User: What surface of the target does this binder cover?

Reply: The target is ArsR1, an arsenic resistance transcriptional regulator from Fundidesulfovibrio. The binder, a nanobody, covers a patch of helices, strands and loops, and reaches the C-terminal tail. Structures and outcomes here are all computed, and none is measured.

User: Here are the sequences, numbered sequentially along each chain, without antibody numbering.

Target: MKSFPSLFKALSDETRLRIVHLLADGELCVCDLTHALEMPQSTISRHLAHLKNAGLVSDRRHKTWAFYRLADDAPPLAREIVDTLTRHMKTVEPARKDLAALGKYRCCPDRNCEQPPKRGGRS

Starting binder: DVQLVESGGGLVHPGGSLRLSCAASGRTDRINAMGWFRQAPGKDREFVAAITRHHGNTYYADSVQGRFTISRDNDKNSVYLQMNSLKPEDTAVYYCAALVSWRFTLDAEEFDYWGRGTQVTVSS

Folding the sequences together gives this model.
């Protein structure tokens, strides 16, 4: 179903690599991605559709929010590629800035978002 | 298969410190987060701390924030819990746990692999 060429085509784009890098440790809403990448929502949504069609991301809705994460059923090669990407992208300036921007701001501050607690947990 | 082995538990006076270690082996490439949970007698396991694989984000239970610090080795196969300012309420069996899902969560029931636990006792 998800072939290797489709996987590599989906990842052959700077914006999609940055999205995958941001999603590596958990799901984000589209608003989080637009803020971190400093790109219009329509651009982010188009790239997310490319990643979803390749089987790399999955989505869910909560009220008006769309959340995206790396797909648990992605092929094993995808997991290895994400691991390799995050290791190498940590020295790449745009990717480091993306993570810093995400750390400073999250779009879903109210109780309508199903996000884990930031910088502090609960039991 | 992932296997987790805890160490570093023991008996300590209130206000003291302990450092727990957890070593992961086997298919550790599948781990997306590691953390610590604890269980006092007769209670459910409760979340203590976690660290994510790729970006190293850390999370703490409110009851331990500012007193406990989670960290990891560069190879990402070992995690540590530095526990300072220990209180009698921290007495529990501490379990290392690993999450393989890309959907990050702090819920104990969603963690895939567990160690056998190490006892921490805080007593005069």
């Amino acid at each position: 179903m998800k072939s290797f060429p489709s996987l590599f085509k989906a990842l052959s784009d700077e914006t999609r690599l940055r999205i995958v890098h941001l999603l590596a440790d958990g799901e984000l809403c589209v608003c989080d991605l637009t803020h971190a990448l400093e790109m219009p929502q329509s651009t982010i949504s188009r790239h997310l559709a490319h990643l979803k069609n390749a089987g790399l991301v999955s989505d869910r809705r909560h009220k008006t929010w769309a959340f995206y994460r790396l797909a648990d059923d992605a092929p094993p090669l995808a997991r290895e590629i994400v691991d390799t990407l995050t290791r190498h992208m940590k020295t790449v300036e745009p990717a480091r800035k993306d993570l810093a921007a995400l750390g400073k701001y999250r779009c879903c501050p109210d109780r309508n978002c199903e996000q884990p607690p930031k910088r502090g947990g609960r039991s | 298969d992932v296997q987790l082995v805890e160490s570093g538990g023991g008996l300590v006076h209130p206000g003291g410190s302990l450092r727990l270690s957890c070593a992961a082996s086997g298919r550790t490439d599948r781990i997306n987060a590691m953390g610590w949970f604890r269980q006092a007698p007769g209670k459910d396991r409760e979340f203590v701390a976690a660290i994510t694989r790729h970006h190293g984000n850390t999370y703490y239970a409110d009851s331990v924030q500012g007193r406990f610090t989670i960290s990891r080795d560069n190879d990402k196969n070992s995690v540590y819990l530095q526990m300072n300012s220990l209180k009698p309420e921290d007495t529990a069996v501490y379990y290392c746990a690993a999450l393989v899902s890309w959907r990050f969560t702090l819920d104990a029931e969603e963690f895939d692999y567990w160690g056998r636990g190490t006892q921490v006792t805080v007593s005069s």

How would you describe the impact of Asn57→Tyr + Trp102→Tyr on binding?

Reply: Positive, by prediction. In CDR2, Tyr57 rests against the target's Asp25, which asparagine only grazes. In CDR3, Tyr102 keeps tryptophan's contacts with the target's Leu70, Asp72 and Arg79, trading Ala24 and Val82 for Arg69. Either mutation could be responsible, and both enter the running best.

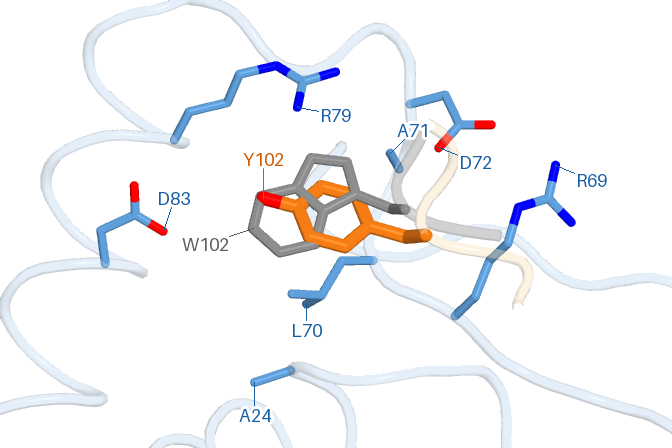
Trp102→Tyr near the target's Leu70, Asp72 and Arg79, with the old side chain gray, the new one orange and target residues blue. Each close-up shows one of several predicted models, with close polar atoms joined by dashes; the discussion ignores those that don't recur across predictions.

User: Is binding better after Arg30→Tyr + Asn32→Phe + Tyr59→Phe, or not?

Reply: Not. It's predicted to be far worse, with no reliable placement of the binder. Beforehand, CDR1's Asn32 only brushes the target's Asp25 and the other two lack stable contacts, so lost interactions don't explain it.

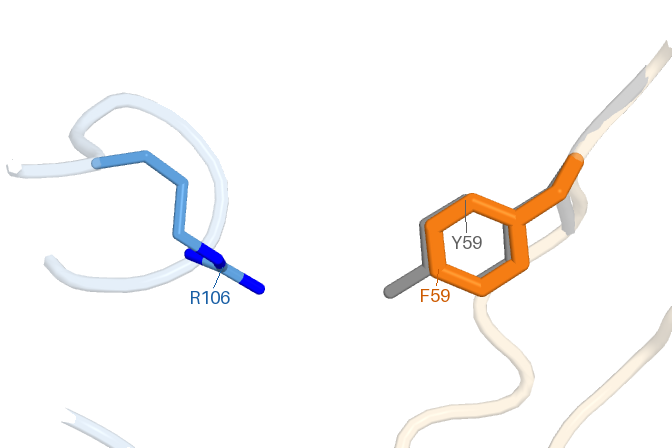
Tyr59→Phe laid onto the earlier pose, with the target's Arg106.

User: If Val100→Tyr + Ser101→Thr + Tyr102→Lys went in, would the complex be more or less stable?

Reply: Much less stable in the model, which finds no convincing pose. In the running best, Ser101 and the Tyr102 backbone hydrogen-bond to the target's Asp72, while Val100 hardly engages. Lysine may put an unwelcome positive charge near the target's Arg69 and Arg79, though no mutation is isolated.

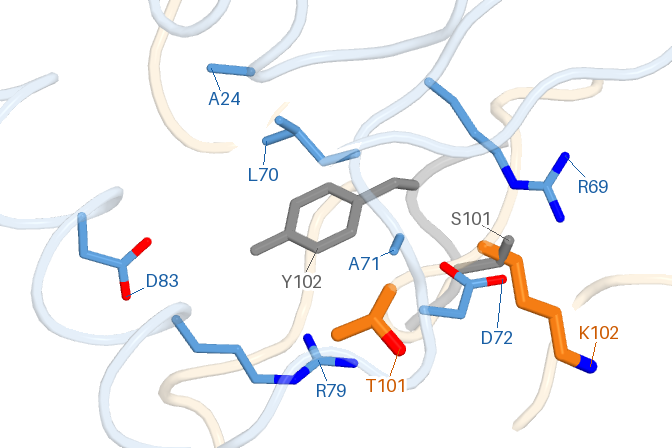
Tyr102→Lys and Ser101→Thr laid onto the earlier pose, near the target's Arg69, Asp72 and Arg79.

User: Any binding penalty from Asn32→Phe alone?

Reply: Yes, a large predicted penalty. The ring lies against the target's Ala24, Asp25 and Gly26, far more contact than asparagine makes. Elsewhere, the binder's Gly56 gains a backbone hydrogen bond to Asp25, but its Arg103 loses a salt bridge to the target's Glu27. That loss may contribute.

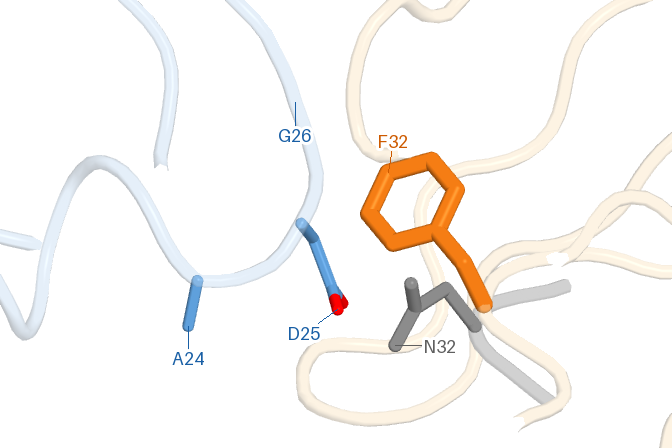
Asn32→Phe beside the target's Ala24, Asp25 and Gly26.

User: Would Arg53→Glu + His55→Phe + Gly56→Arg be a step backward?

Reply: Yes, predicted binding worsens sharply, and no dependable pose emerges. These CDR2 mutations remove Arg53, the salt-bridge partner of the target's Asp83, and His55, which hydrogen-bonds to the backbone of the target's His21. Gly56 only skims Asp25. Glutamate could repel Asp83 and phenylalanine's ring can't make histidine's bond, but the blame can't be divided.

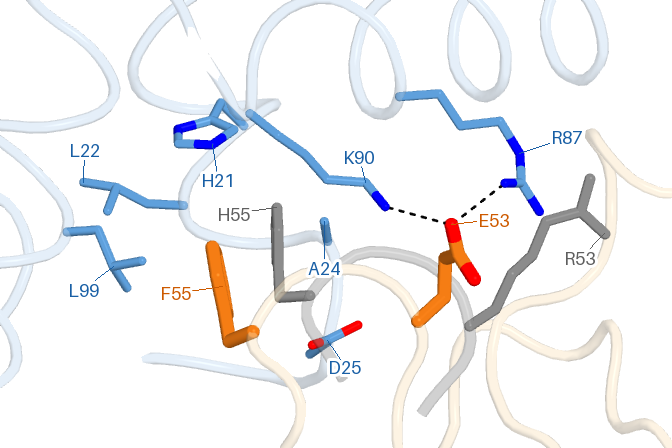
His55→Phe and Arg53→Glu, with the target's His21, Asp25, Arg87 and Leu99.

User: Give a verdict on Asp29→Ser: tighter, looser, or same binding?

Reply: About the same, as modelled. This CDR1 position gives up a faint contact with the target's Asp83. The binder shifts, and its Val100 backbone bonds to the target's Arg79, without net benefit. The running best stands.

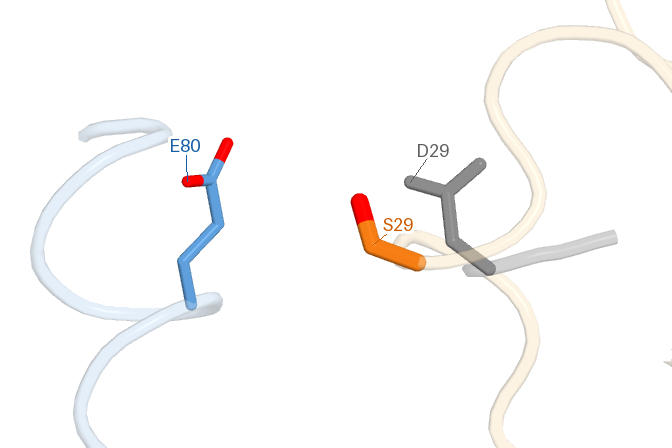
Asp29→Ser near the target's Glu80.

User: What is the impact of Asp29→Ser + Val100→Tyr + Leu106→Thr?

Reply: Positive, most likely, going by the prediction. Where valine barely reaches, Tyr100 lies against the target's Asp72 and Arg79 and hydrogen-bonds to the Asp72 backbone. The backbones of Tyr100 and Ser29 both bond to Arg79. Binder position 106 has no lasting contact either way. Tyr100 is a plausible cause but isn't isolated, and all three join the running best.

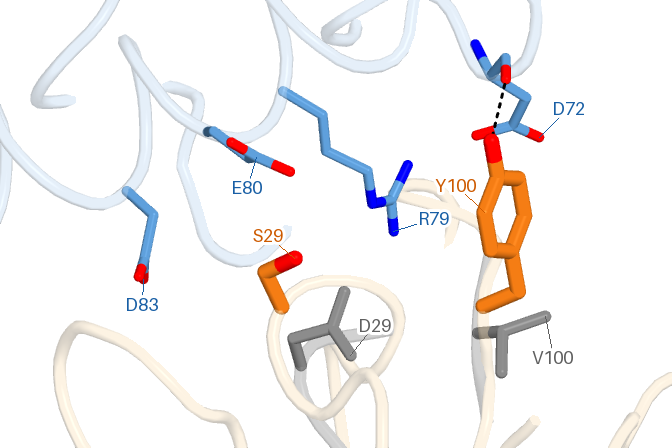
Val100→Tyr and Asp29→Ser with the target's Asp72, Arg79, Glu80 and Asp83.

User: Is binding better after Thr58→Asn?

Reply: Not better; essentially unchanged in the prediction. In CDR2, threonine brushes Gly121 and Ser123 in the target's tail, and asparagine loses that apparently dispensable touch. It isn't kept.

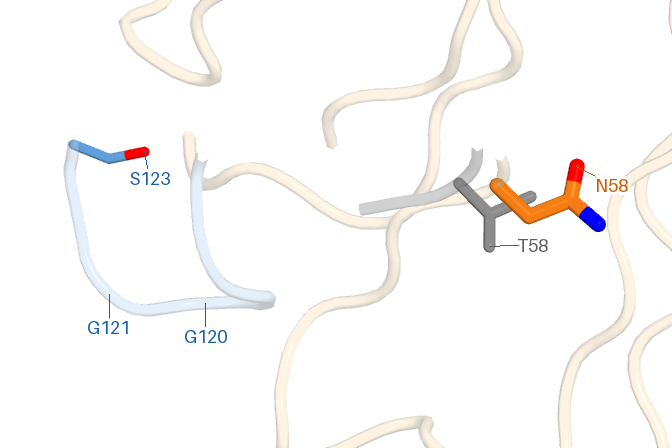
Thr58→Asn near the target's Gly120, Gly121 and Ser123.

User: With Tyr57→Gly + Tyr59→Asn, is the complex more or less stable?

Reply: Far less stable, as computed. Tyr57's packing on the target's Asp25 dwindles to a graze, and Tyr59's contact with the target's Arg119 disappears. The binder moves, and its His54 stops packing against Asp25. Removing two rings probably leaves CDR2 poorly supported.

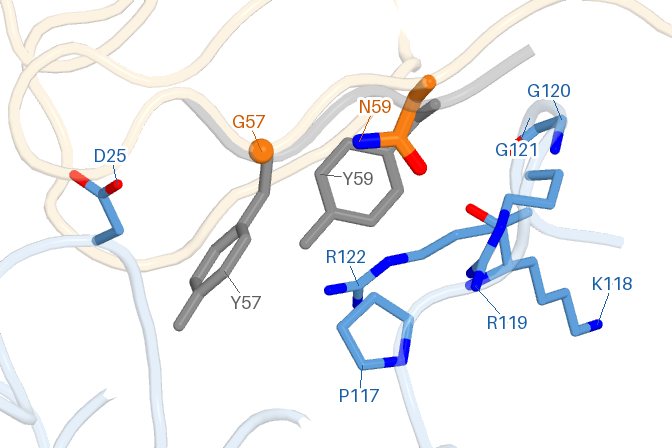
Tyr57→Gly and Tyr59→Asn with the target's Asp25 and tail residues Pro117 to Arg122.

User: Any penalty from Ser29→Gly + Tyr57→Arg?

Reply: Yes, a heavy one is predicted. Position 29 loses its backbone bond to the target's Arg79. Arg57 gives up tyrosine's packing on Asp25 and sits near the target's Arg106, which likely repels it. The pose changes, and the binder's Tyr100 lets go of Asp72.

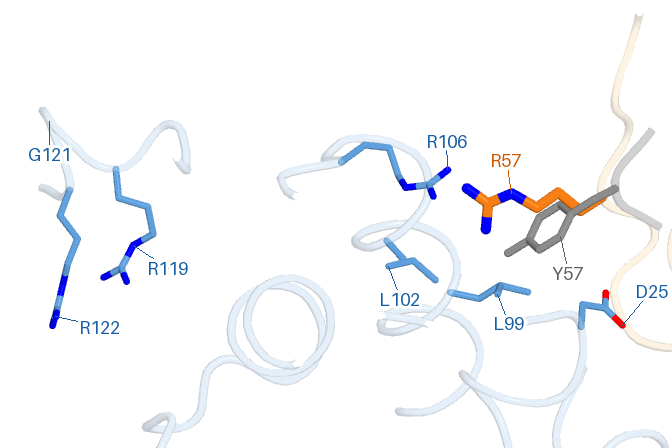
Tyr57→Arg with the target's Asp25, Arg106 and Arg119.

User: Would Asn32→Phe be a step backward on the current running best?

Reply: No, a predicted step forward, and it's kept. The ring settles on the target's Asp25 and Gly26, replacing asparagine's glancing contacts. The binder's Arg30 backbone now bonds to the target's Arg79, and its His54 bonds to Asp83, though some packing elsewhere is lost. The same mutation fares badly before Ser29, Tyr100 and Thr106 are present, so its value seems to depend on that background.

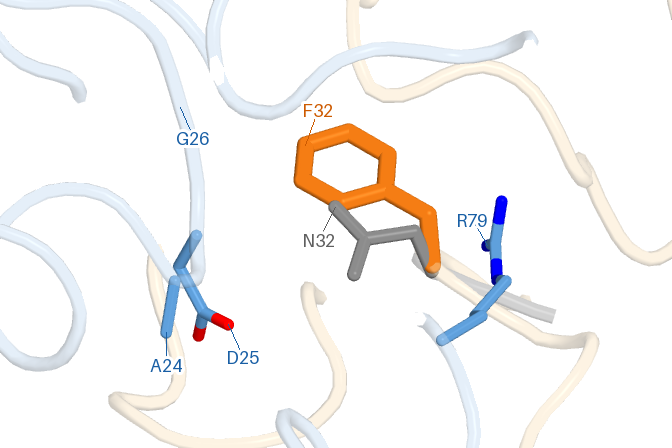
Asn32→Phe with the target's Ala24, Asp25, Gly26 and Arg79.

User: Your verdict on Ile31→Val + Thr58→Ala + Tyr102→His: tighter, looser, or the same?

Reply: Looser, by prediction. Position 31 still just touches the target's Arg79, and position 58 loses faint contacts with the tail. His102 adds hydrogen bonds to the target's Leu70 and Asp72, but loses tyrosine's packing and hydrogen bond with Arg79. The smaller ring's shorter reach may be the cost.

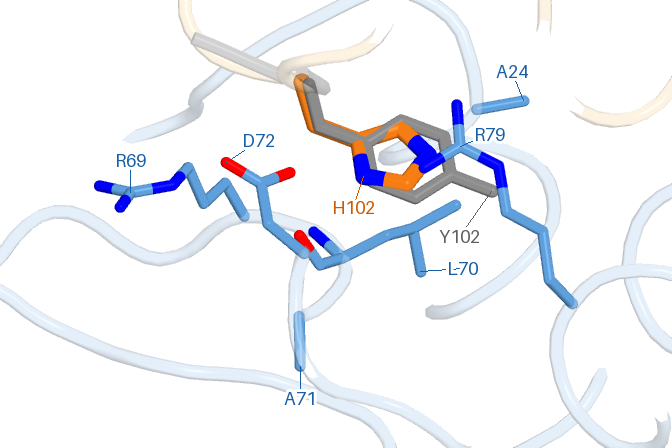
Tyr102→His among the target's Arg69, Leu70, Asp72 and Arg79.

User: How would you describe the impact of Tyr57→Asp + Tyr100→Glu?

Reply: Strongly negative in the model. Asp57 gains a salt bridge to the target's Arg119, but faces the like-charged Asp25 on which tyrosine rests. Glu100 keeps only the backbone bond to the target's Arg79, losing the ring's packing and its bond to Asp72. Acids seem to suit these sites poorly, despite the nearby arginines.

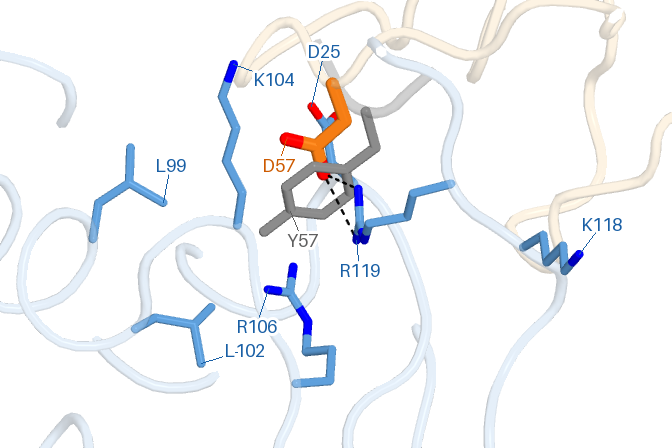
Tyr57→Asp with the target's Asp25, Arg106 and Arg119.

User: Is binding better after Tyr59→Phe alone, or not?

Reply: Not better; predicted to be about level. Position 59 loses contact with the target's Pro117, and the binder's Tyr57 leaves Arg119. These tail contacts appear to count for little. The running best keeps tyrosine.

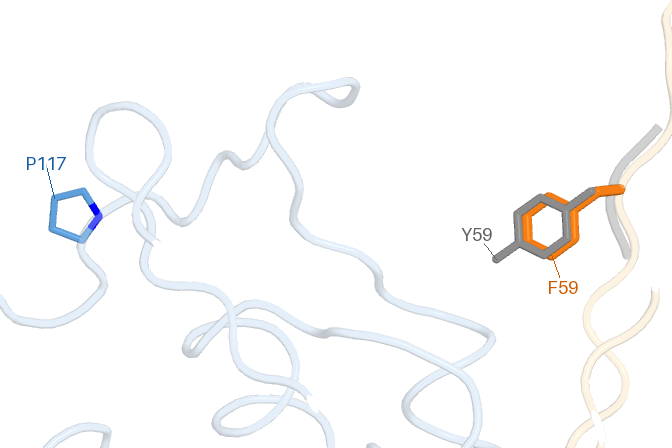
Tyr59→Phe beside the target's Pro117.

User: Would Tyr100→Phe + Tyr102→Ser make the complex more or less stable?

Reply: Much less stable, the prediction says. Phe100 lacks the hydroxyl that bonds to the target's Asp72 backbone, and holds no consistent contact. Ser102 hydrogen-bonds to Leu70 and Asp72 but can't replace the ring against Arg79. The binder shifts and its Ser29 disengages, suggesting that the two tyrosines together help position CDR1.

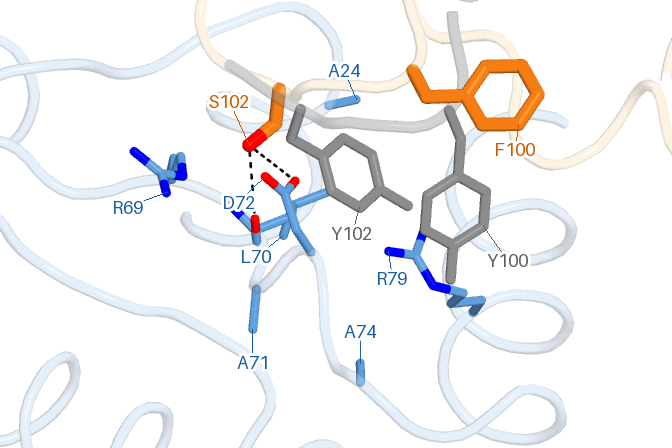
Tyr102→Ser and Tyr100→Phe with the target's Leu70, Asp72 and Arg79.

User: Any binding penalty from Arg103→Tyr?

Reply: Yes, a large computed penalty. In CDR3, Arg103 lies against the target's Arg60 and Arg69 despite their shared charge. Tyrosine keeps only Arg69, the pose moves, and the binder's Ser29 loses the target's Arg79, Glu80 and Asp83. Arginines can stack their flat ends, which may matter more here than repulsion.

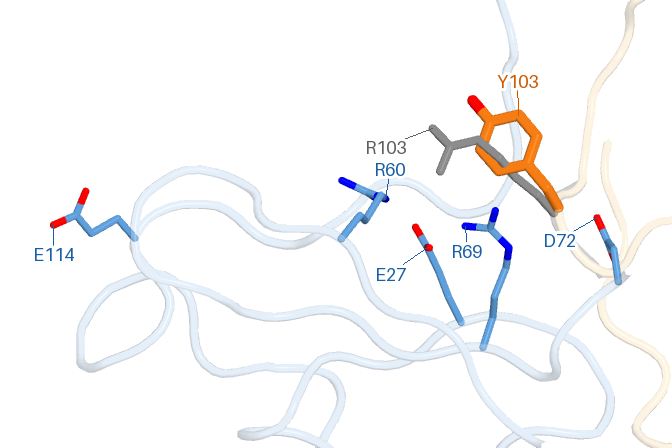
Arg103→Tyr with the target's Glu27, Arg60 and Arg69.

User: Would Arg53→Asn + Tyr102→Lys be a step backward?

Reply: Yes, predicted binding falls steeply, leaving no trustworthy pose. Asparagine can't form Arg53's salt bridge with the target's Asp83, and lysine removes the ring that lies on the target's Leu70, Ala71 and Arg79. Either could be enough.

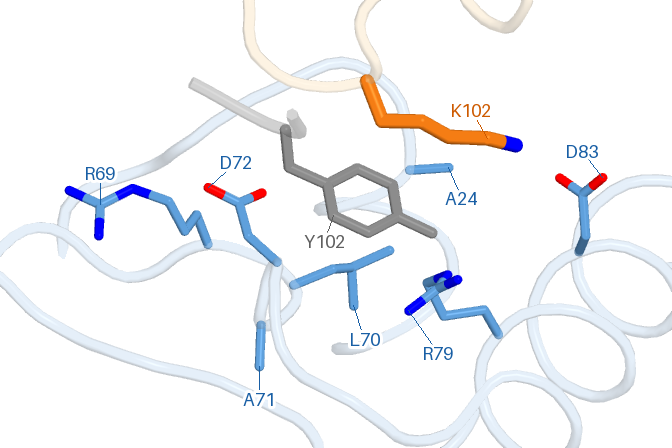
Tyr102→Lys with the target's Arg69, Leu70, Ala71 and Arg79.

User: And Asp107→Ser: tighter, looser, or the same?

Reply: Much the same, by prediction. Neither side chain at this CDR3 position makes steady contact with the target, and the running best is unchanged.

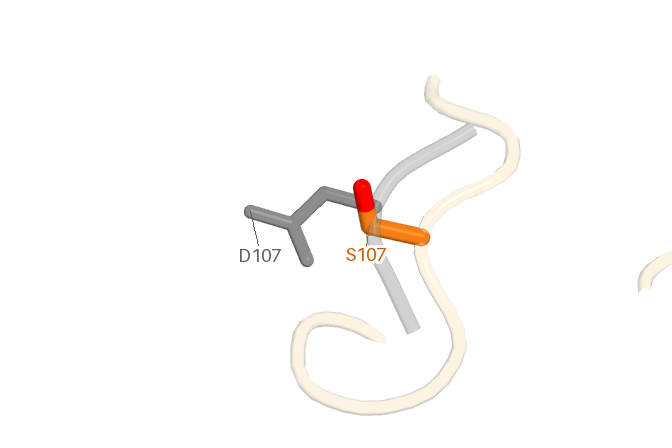
Asp107→Ser, with no target residue close enough to draw.

User: Which design is best overall, and what does this target want?

Reply: The best carries Asp29→Ser + Asn32→Phe + Asn57→Tyr + Val100→Tyr + Trp102→Tyr + Leu106→Thr. It is predicted to bind far better than the start, with a confidently modelled interface.

Final binder: DVQLVESGGGLVHPGGSLRLSCAASGRTSRIFAMGWFRQAPGKDREFVAAITRHHGYTYYADSVQGRFTISRDNDKNSVYLQMNSLKPEDTAVYYCAALYSYRFTTDAEEFDYWGRGTQVTVSS

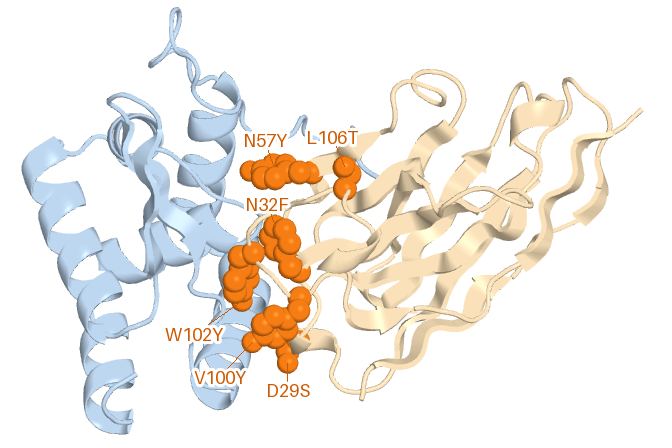
The final complex, with the target pale blue, the binder pale orange and the changed side chains as orange spheres.

The predictions favor a grip on two areas. At the target's Asp72 and Arg79, they favor binder tyrosines at 100 and 102, which both pack and hydrogen-bond, with Ser101 bonding to Asp72 and Arg103 lying against the target's Arg60 and Arg69. Around the target's Asp25, they favor the hydrogen bonds of the binder's Thr52, His54, His55 and Gly56, flanked by Tyr57 and by Phe32, the latter only with Ser29, Tyr100 and Thr106 present. The binder's Arg53 adds a salt bridge to the target's Asp83.

They disfavor variants with charge or glycine at binder position 57, glutamate at 100, lysine or smaller side chains at 102, or loss of arginine at 53 or 103, although of these only the change at 103 is tested alone. Binder positions 58, 59 and 107 tolerate the single substitutions tried, without predicted gain.